# Minibinder design against a NUDIX domain-containing protein

The target is a NUDIX domain-containing protein from the Terrabacteria group.

Target sequence: MSTRGAVVLMDGDRVCLIERKRQGMTYYLFPGGGVEEGETPEQAAVREAYEELGVEVELGRLVADLTYRDERQCYFLARIVGGEFGTGTGEEMSSTLDSPNGTYTPVWLPLAEALRRDTRPIELCELLQAQGPEPEETLVLTWE

Starting minibinder: IDGMTAEEVVEALLAGEFDLTAEAVEEIIRYIEGLDDDDAEMVVSVTLNVLVERGDDEKAYEHIKKERRGLPR

In silico complex, binder last:
């Protein structure tokens, strides 16, 4: 079972996402990535925030715990406590549209816009809309 | 759109070759039922993006919005 750790960063009604462009698609992900050997989902979320965004984060509670087949995805509330947004240096941040995996661009979107677009997982955006930037429940979903 | 590959449909969508009315989107929804998951994801995602960018047909948008799929990857 692979595991992914990701962060939910909110600034008022805006959410921090990674804009993905590949194969003609444009879609949006929460910043994050795969948990490495010897690492917890929390550590992966913090590491990926630095790699993708250039920021240091302090994690709050787990707000989504999702499973698709053999992949688990953990999403944590987060706040920026250091670094400089947009200075991420992860390998994928130097990708171009010609790369096999397309491009990765950090953005701040109004939550209302994220809800209209191909943002994944959309259920987490719906929770944030319903309960505000600090939801009191954890979204738990499993797909086969 | 029958007989087209998913890639050809995506290229046509991006080029603005479809008038994305509610009826056209219903045809796309039927078309994706015959595709594998990756191709269906691609066609749905591109159709949604084109409708969001053009903004002309709320009924078409509401139809394709229900077909959103794909997990973070």
């Amino acid at each position: 079972m692979s595991t992914r750790g990701a962060v939910v960063l909110m600034d008022g009604d805006r959410v921090c996402l990674i804009e993905r462009k590949r194969q003609g698609m444009t879609y949006y992900l929460f910043p994050g990535g795969g948990v490495e050997e010897g690492e917890t989902p929390e550590q992966a979320a913090v590491r990926e925030a630095y790699e993708e965004l250039g920021v240091e984060v302090e994690l709050g509670r787990l707000v989504a715990d999702l499973t698709y087949r053999d992949e688990r995805q953990c999403y944590f509330l987060a706040r920026i406590v250091g670094g400089e947004f947009g200075t991420g240096t992860g390998e994928e941040m130097s990708s171009t549209l010609d790369s096999p995996n397309g491009t990765y661009t950090p953005v701040w979107l109004p939550l209302a816009e994220a809800l209209r677009r191909d943002t994944r997982p959309i259920e987490l955006c719906e929770l944030l809309q319903a309960q505000g930037p600090e939801p009191e429940e954890t979204l738990v979903l499993t797909w086969e | 759109i029958d007989g087209m590959t998913a890639e050809e449909v995506v290229e046509a969508l991006l080029a603005g070759e479809f008038d994305l009315t509610a009826e056209a989107v219903e045809e796309i929804i039927r078309y994706i039922e015959g595709l594998d998951d990756d191709d269906a994801e691609m066609v749905v995602s591109v159709t949604l993006n084109v409708l969001v960018e053009r903004g002309d047909d709320e009924k078409a948008y509401e139809h394709i919005k229900k077909e959103r799929r794909g997990l973070p990857r």

All structures and binding effects described here are computed, not measured.

## 1. E41N and E53D

Predicted affinity decreases with E41N and E53D. In binder helix 3, Glu41 lies against target Met25 and Arg120 and forms a salt bridge with the arginine. Neutral Asn41 offers only a hydrogen bond to Arg120, whereas Asp53 keeps its predecessor's salt bridge to target Arg117. The lost charge at 41 is the likelier cause, though neither substitution is tested alone.

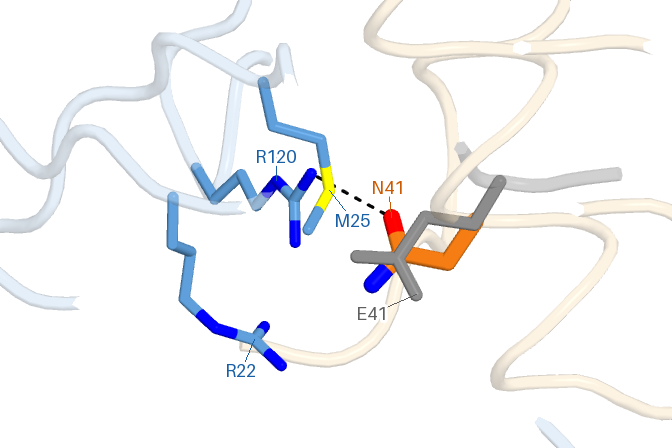
E41N near target Arg22, Met25 and Arg120, with the old side chain in gray, the new in orange and target residues in blue. Dashes in these pictures mark polar contacts in a single prediction; the discussion ignores those that don't recur across predictions.

## 2. E41L, E53K and Y61M

This candidate, with E41L, E53K and Y61M, comes out far behind in the prediction and cannot be placed reliably on the target. It removes the acids that pair with target Arg120 and Arg117. It also replaces Tyr61 in binder helix 4, which rests against target Arg116 and hydrogen-bonds to its backbone. Any of these losses could contribute.

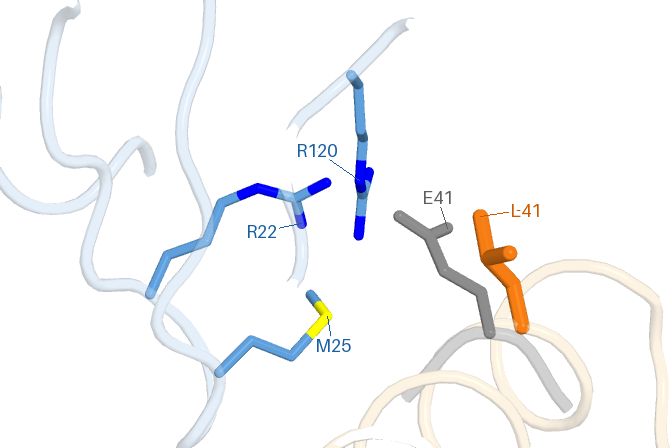
E41L overlaid on the earlier design's pose, with target Arg22, Met25 and Arg120.

## 3. E41K and Y61F

With E41K and Y61F, the binder is much less likely to bind, by the model. No dependable binding position emerges. Binder Lys41 would bring a positive charge toward target Arg120, and Phe61 lacks the hydroxyl that lets a tyrosine side chain form hydrogen bonds. Repulsion is plausible, but the effects cannot be separated.

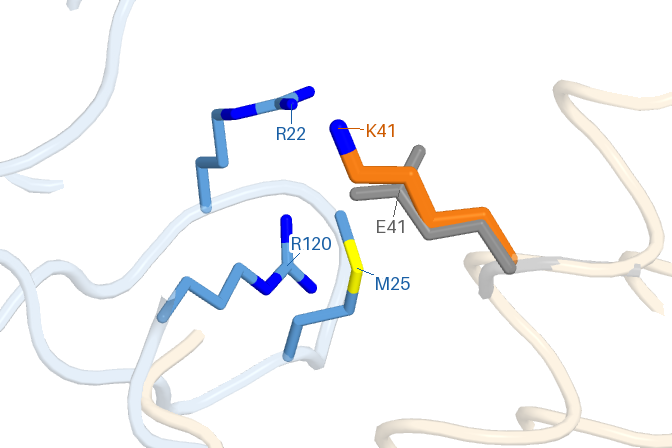
E41K superimposed on the earlier design's pose, beside target Arg22, Met25 and Arg120.

## 4. M42V

M42V leaves predicted affinity essentially unchanged. Valine touches target Met25 just as methionine does, suggesting that this helix 3 position does not need a long side chain. The starting design remains the baseline.

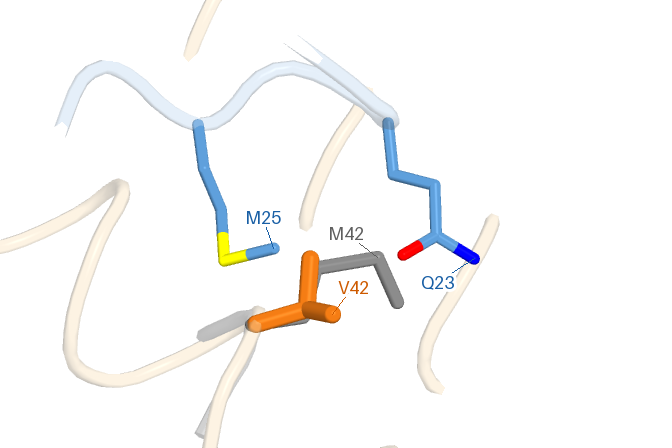
M42V beside target Gln23 and Met25.

## 5. L14K

The modelled interaction gets stronger with L14K. In binder helix 1, Leu14 only grazes Gly24 in a target loop. Lysine lies against that glycine and hydrogen-bonds to its backbone, which leucine's side chain cannot do.

Elsewhere, binder Glu41 gains a salt bridge to target Arg22, and binder Arg69 pairs with target Glu123 and Glu126. Binder Glu53 loses target Arg117, and binder Leu71 leaves target Tyr68 and Trp143. The benefit may therefore extend beyond the lysine's own bond. This candidate becomes the baseline.

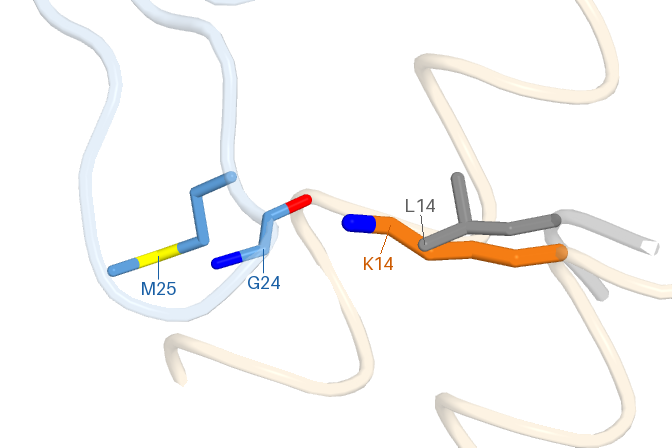
L14K next to target Gly24 and Met25.

## 6. V46A and L48F

Combining V46A and L48F gives a far poorer predicted binder, whose position on the target is uncertain. In the baseline's helix 3, Val46 meets target Met25 and Leu48 meets target Asp118. Alanine may leave a gap, or phenylalanine may crowd its site.

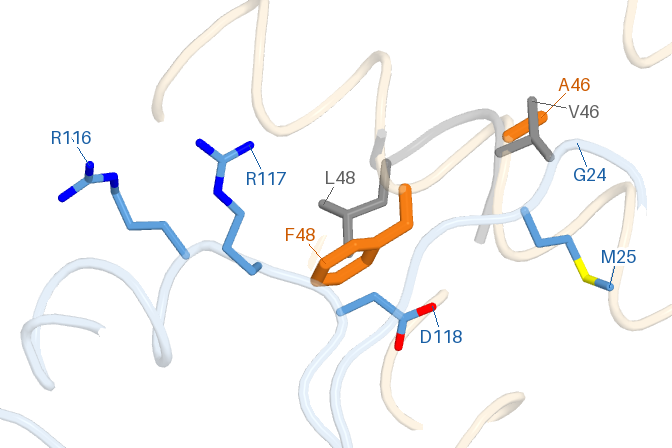
L48F and V46A with target Gly24, Met25, Arg116, Arg117 and Asp118.

## 7. R54K and E67L

R54K and E67L together come out ahead in the prediction. Neither position, in binder helices 3 and 4 respectively, touches the target consistently before or after. Binder Glu53 regains its salt bridge to target Arg117, but any effect of the substitutions appears indirect. Both are carried into the new baseline.

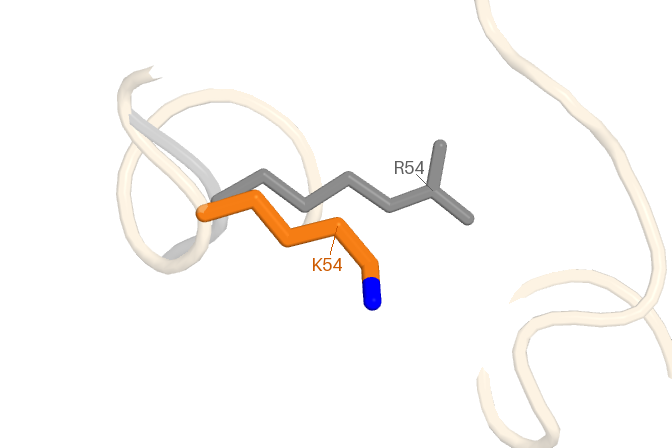
R54K, with no target residue near enough to draw.

## 8. M42R and H63E

The candidate with M42R and H63E is about level with the baseline in the prediction. Binder Arg42 still touches target Met25 and also reaches Gln23, while position 63 in helix 4 makes no lasting contact. Among other shifts, binder Asn49 gains a hydrogen bond to the backbone of target Thr26, and binder Glu58 loses a salt bridge to target Arg116. The pair is not kept.

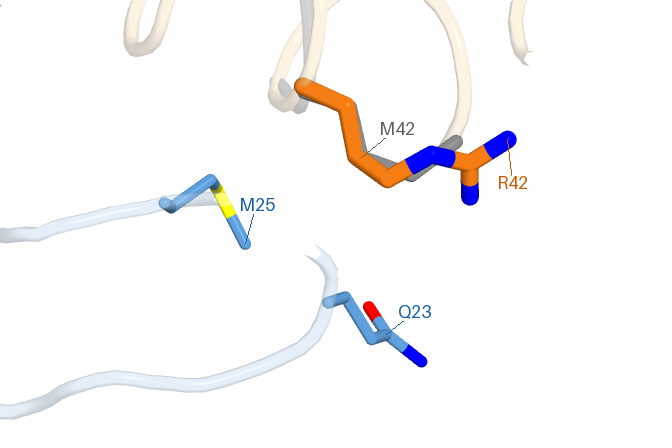
M42R alongside target Gln23 and Met25.

## 9. R68L

Predicted affinity decreases sharply with R68L. From binder helix 4, Arg68 hydrogen-bonds to the backbone of target Leu115 and Arg117 and rests against Ile122. Leucine touches only target Asp118. This single substitution suggests that the site needs a long side chain able to donate hydrogen bonds to backbone carbonyls.

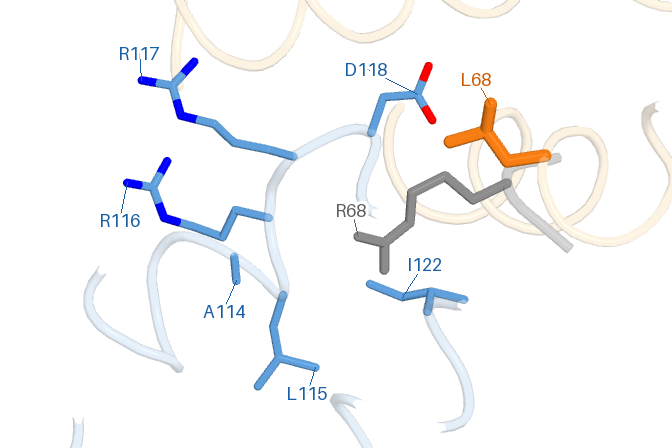
R68L among target Leu115, Arg117, Asp118 and Ile122.

## 10. M42Q and R68M

M42Q with R68M makes the modelled interaction much weaker. Binder Gln42 keeps the contact with target Met25 and adds a hydrogen bond to the Gln23 backbone. Binder Met68, like leucine, loses the arginine's backbone bonds and touches target Asp118 instead. Since position 42 tolerates other changes, R68M is the probable cause: a long, flexible side chain does not seem to be enough.

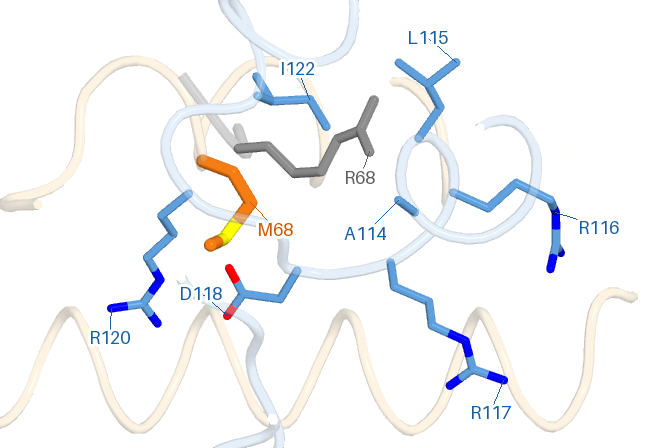
R68M near target Leu115, Arg117, Asp118 and Ile122.

## 11. S45N and Y61L

A binder carrying S45N and Y61L is far less likely to bind, by the model, which finds no reliable placement for it. Binder Ser45, in helix 3, sits against target Met25 and hydrogen-bonds to Asp118, where asparagine may be too large. Leu61 cannot reproduce the tyrosine's hydrogen bond to target Arg116. Every replacement of Tyr61 so far fares badly, but always alongside another substitution.

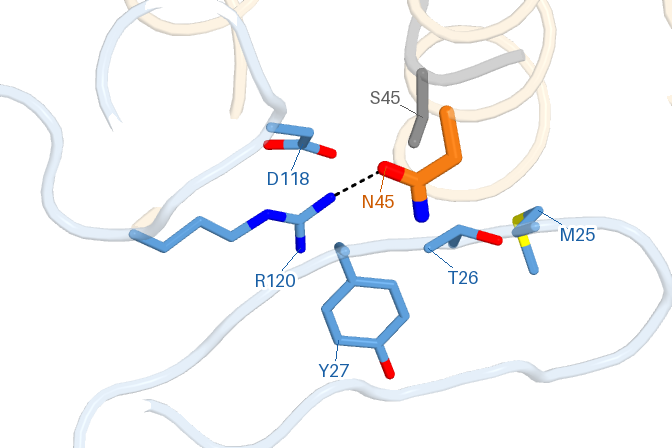
S45N with target Met25, Thr26, Tyr27, Asp118 and Arg120.

## 12. R69Y

R69Y comes out behind in the prediction. Arg69 in binder helix 4 forms salt bridges with target Glu123 and Glu126. Tyrosine lies against both, touches Ile122 and hydrogen-bonds to Glu126, but is uncharged. The added surface contact apparently does not repay the lost charge pairing.

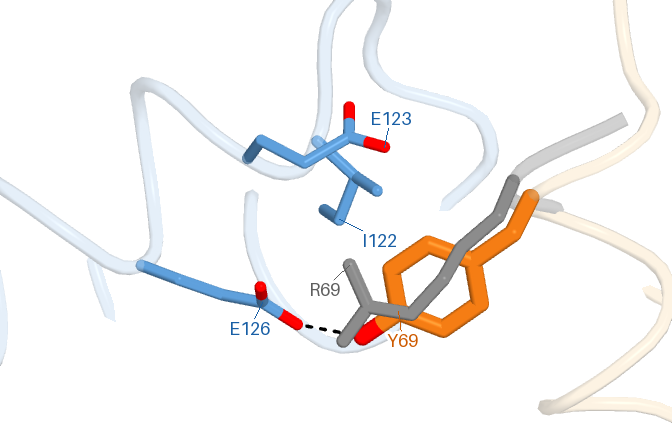
R69Y beside target Ile122, Glu123 and Glu126.

## 13. D37E, L71H and P72M

Predicted affinity decreases greatly with D37E, L71H and P72M. In binder helix 3, Glu37 preserves the salt bridge to target Arg69. In the binder's terminal loop, His71 is as marginal a contact as leucine. Binder Met72 keeps target Tyr68 and reaches Trp143, but loses the backbone hydrogen bond that Pro72 makes with target Arg120.

Binder contacts with target Arg116 and Arg117 also drop away. Removing the rigid proline may loosen the tail, though no candidate isolates that change.

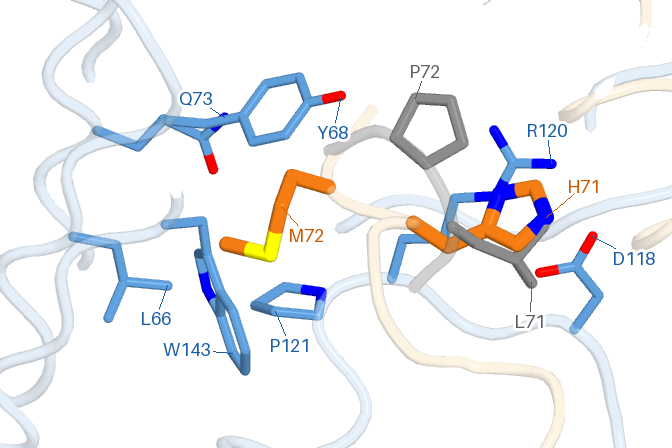
P72M and L71H near target Tyr68, Asp118, Arg120 and Trp143.

## 14. L48N and R69K

L48N and R69K yield a much poorer predicted binder. Binder Leu48 nestles against target Arg117 and Asp118, and asparagine trades this for hydrogen bonds to the backbone of Arg116 and Asp118. Binder Lys69 stays positive yet fails to hold target Glu123 and Glu126, so charge alone seems insufficient there. Binder Glu53, Glu58 and Tyr61 also lose their bonds to target Arg117 or Arg116. Either substitution could be responsible.

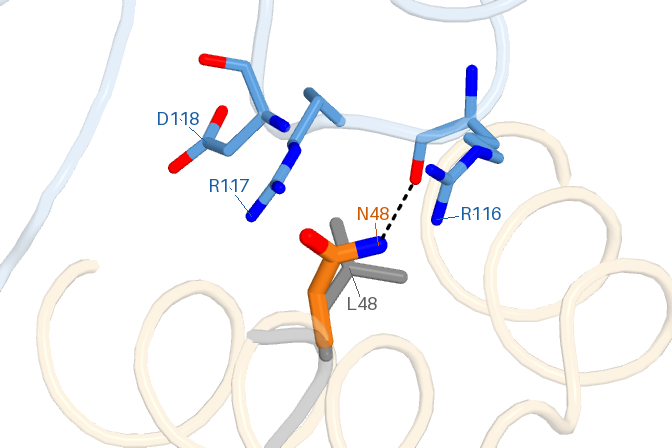
L48N against target Arg116, Arg117 and Asp118.

## 15. Y31F, M42R and V44A

With Y31F, M42R and V44A, predicted affinity increases. Binder positions 31 (helix 2) and 44 (helix 3) make no consistent target contact, and Arg42 retains the one with target Met25. Binder Val52 and Asp57 now engage target Arg116, the latter through a salt bridge, while Glu53, Glu58 and Tyr61 lose their bonds to Arg117 or Arg116.

These contacts do not clearly explain the gain, and M42R brings none when paired with H63E. All three substitutions enter the baseline.

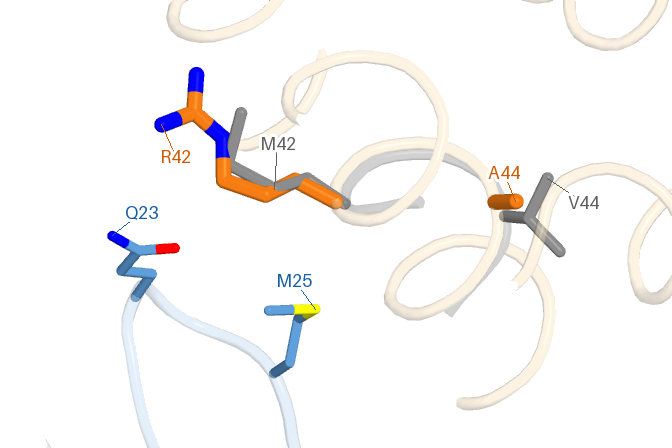
M42R and V44A with target Gln23 and Met25.

## 16. E41D and N49D

The modelled interaction gets far weaker with E41D and N49D. Binder Asp41 keeps the charge but loses the salt bridges to target Arg22 and Arg120, presumably because it is shorter than glutamate. Binder Asp49, also in helix 3, lacks the amide that hydrogen-bonds to the backbone of target Thr26. The binder shifts position, and its Asp57 loses target Arg116. The blame cannot be divided between the substitutions.

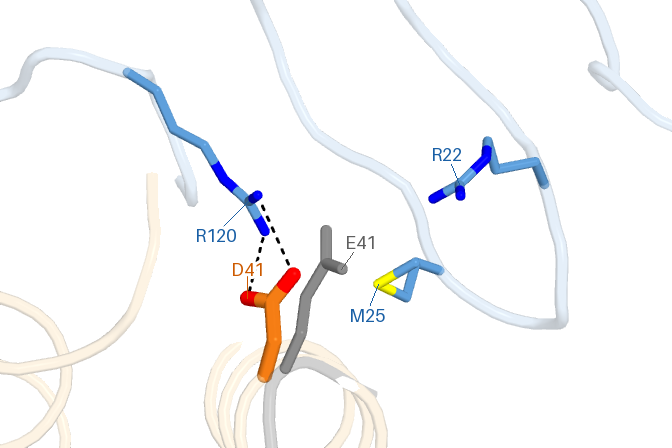
E41D near target Arg22, Met25 and Arg120.

## Overall best design

Candidate 15 is the best overall, carrying L14K, Y31F, M42R, V44A, R54K and E67L. It is a far better predicted binder than the starting design, and its interface is modelled with confidence.

Final sequence: IDGMTAEEVVEALKAGEFDLTAEAVEEIIRFIEGLDDDDAERVASVTLNVLVEKGDDEKAYEHIKKLRRGLPR

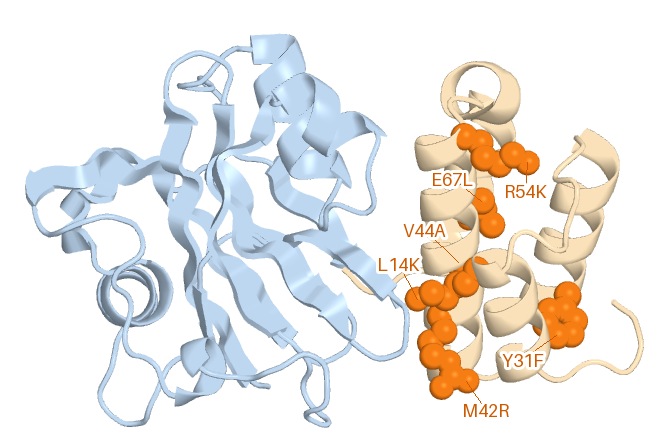
The final complex, with the target in pale blue, the binder in pale orange and side chains that differ from the start as orange spheres.

## What this target wants

The predictions favor acids that can reach the target's arginines: binder Glu41 for Arg22 and Arg120, Asp37 for Arg69 and Asp57 for Arg116. They also favor hydrogen-bond donors facing exposed target backbone: binder Arg68 at Leu115 and Arg117, Lys14 at Gly24 and Asn49 at Thr26. Single substitutions support Arg68 and Lys14 directly.

In binder helix 3, the modelled fit uses a small, polar Ser45 and aliphatic Val46, Leu48 and Val52 along target Met25 and Arg116 to Asp118. Position 42 is permissive. In the binder's tail, Pro72 and Arg73 rest against target Tyr68, and Arg73 pairs with target Glu123.

The predictions argue against nonpolar replacements for binder Arg68 and, less conclusively, against shortening, neutralizing or reversing the charge of Glu41. They also favor keeping binder Arg69 and, more tentatively, Tyr61, although neither is among the final design's main contacts.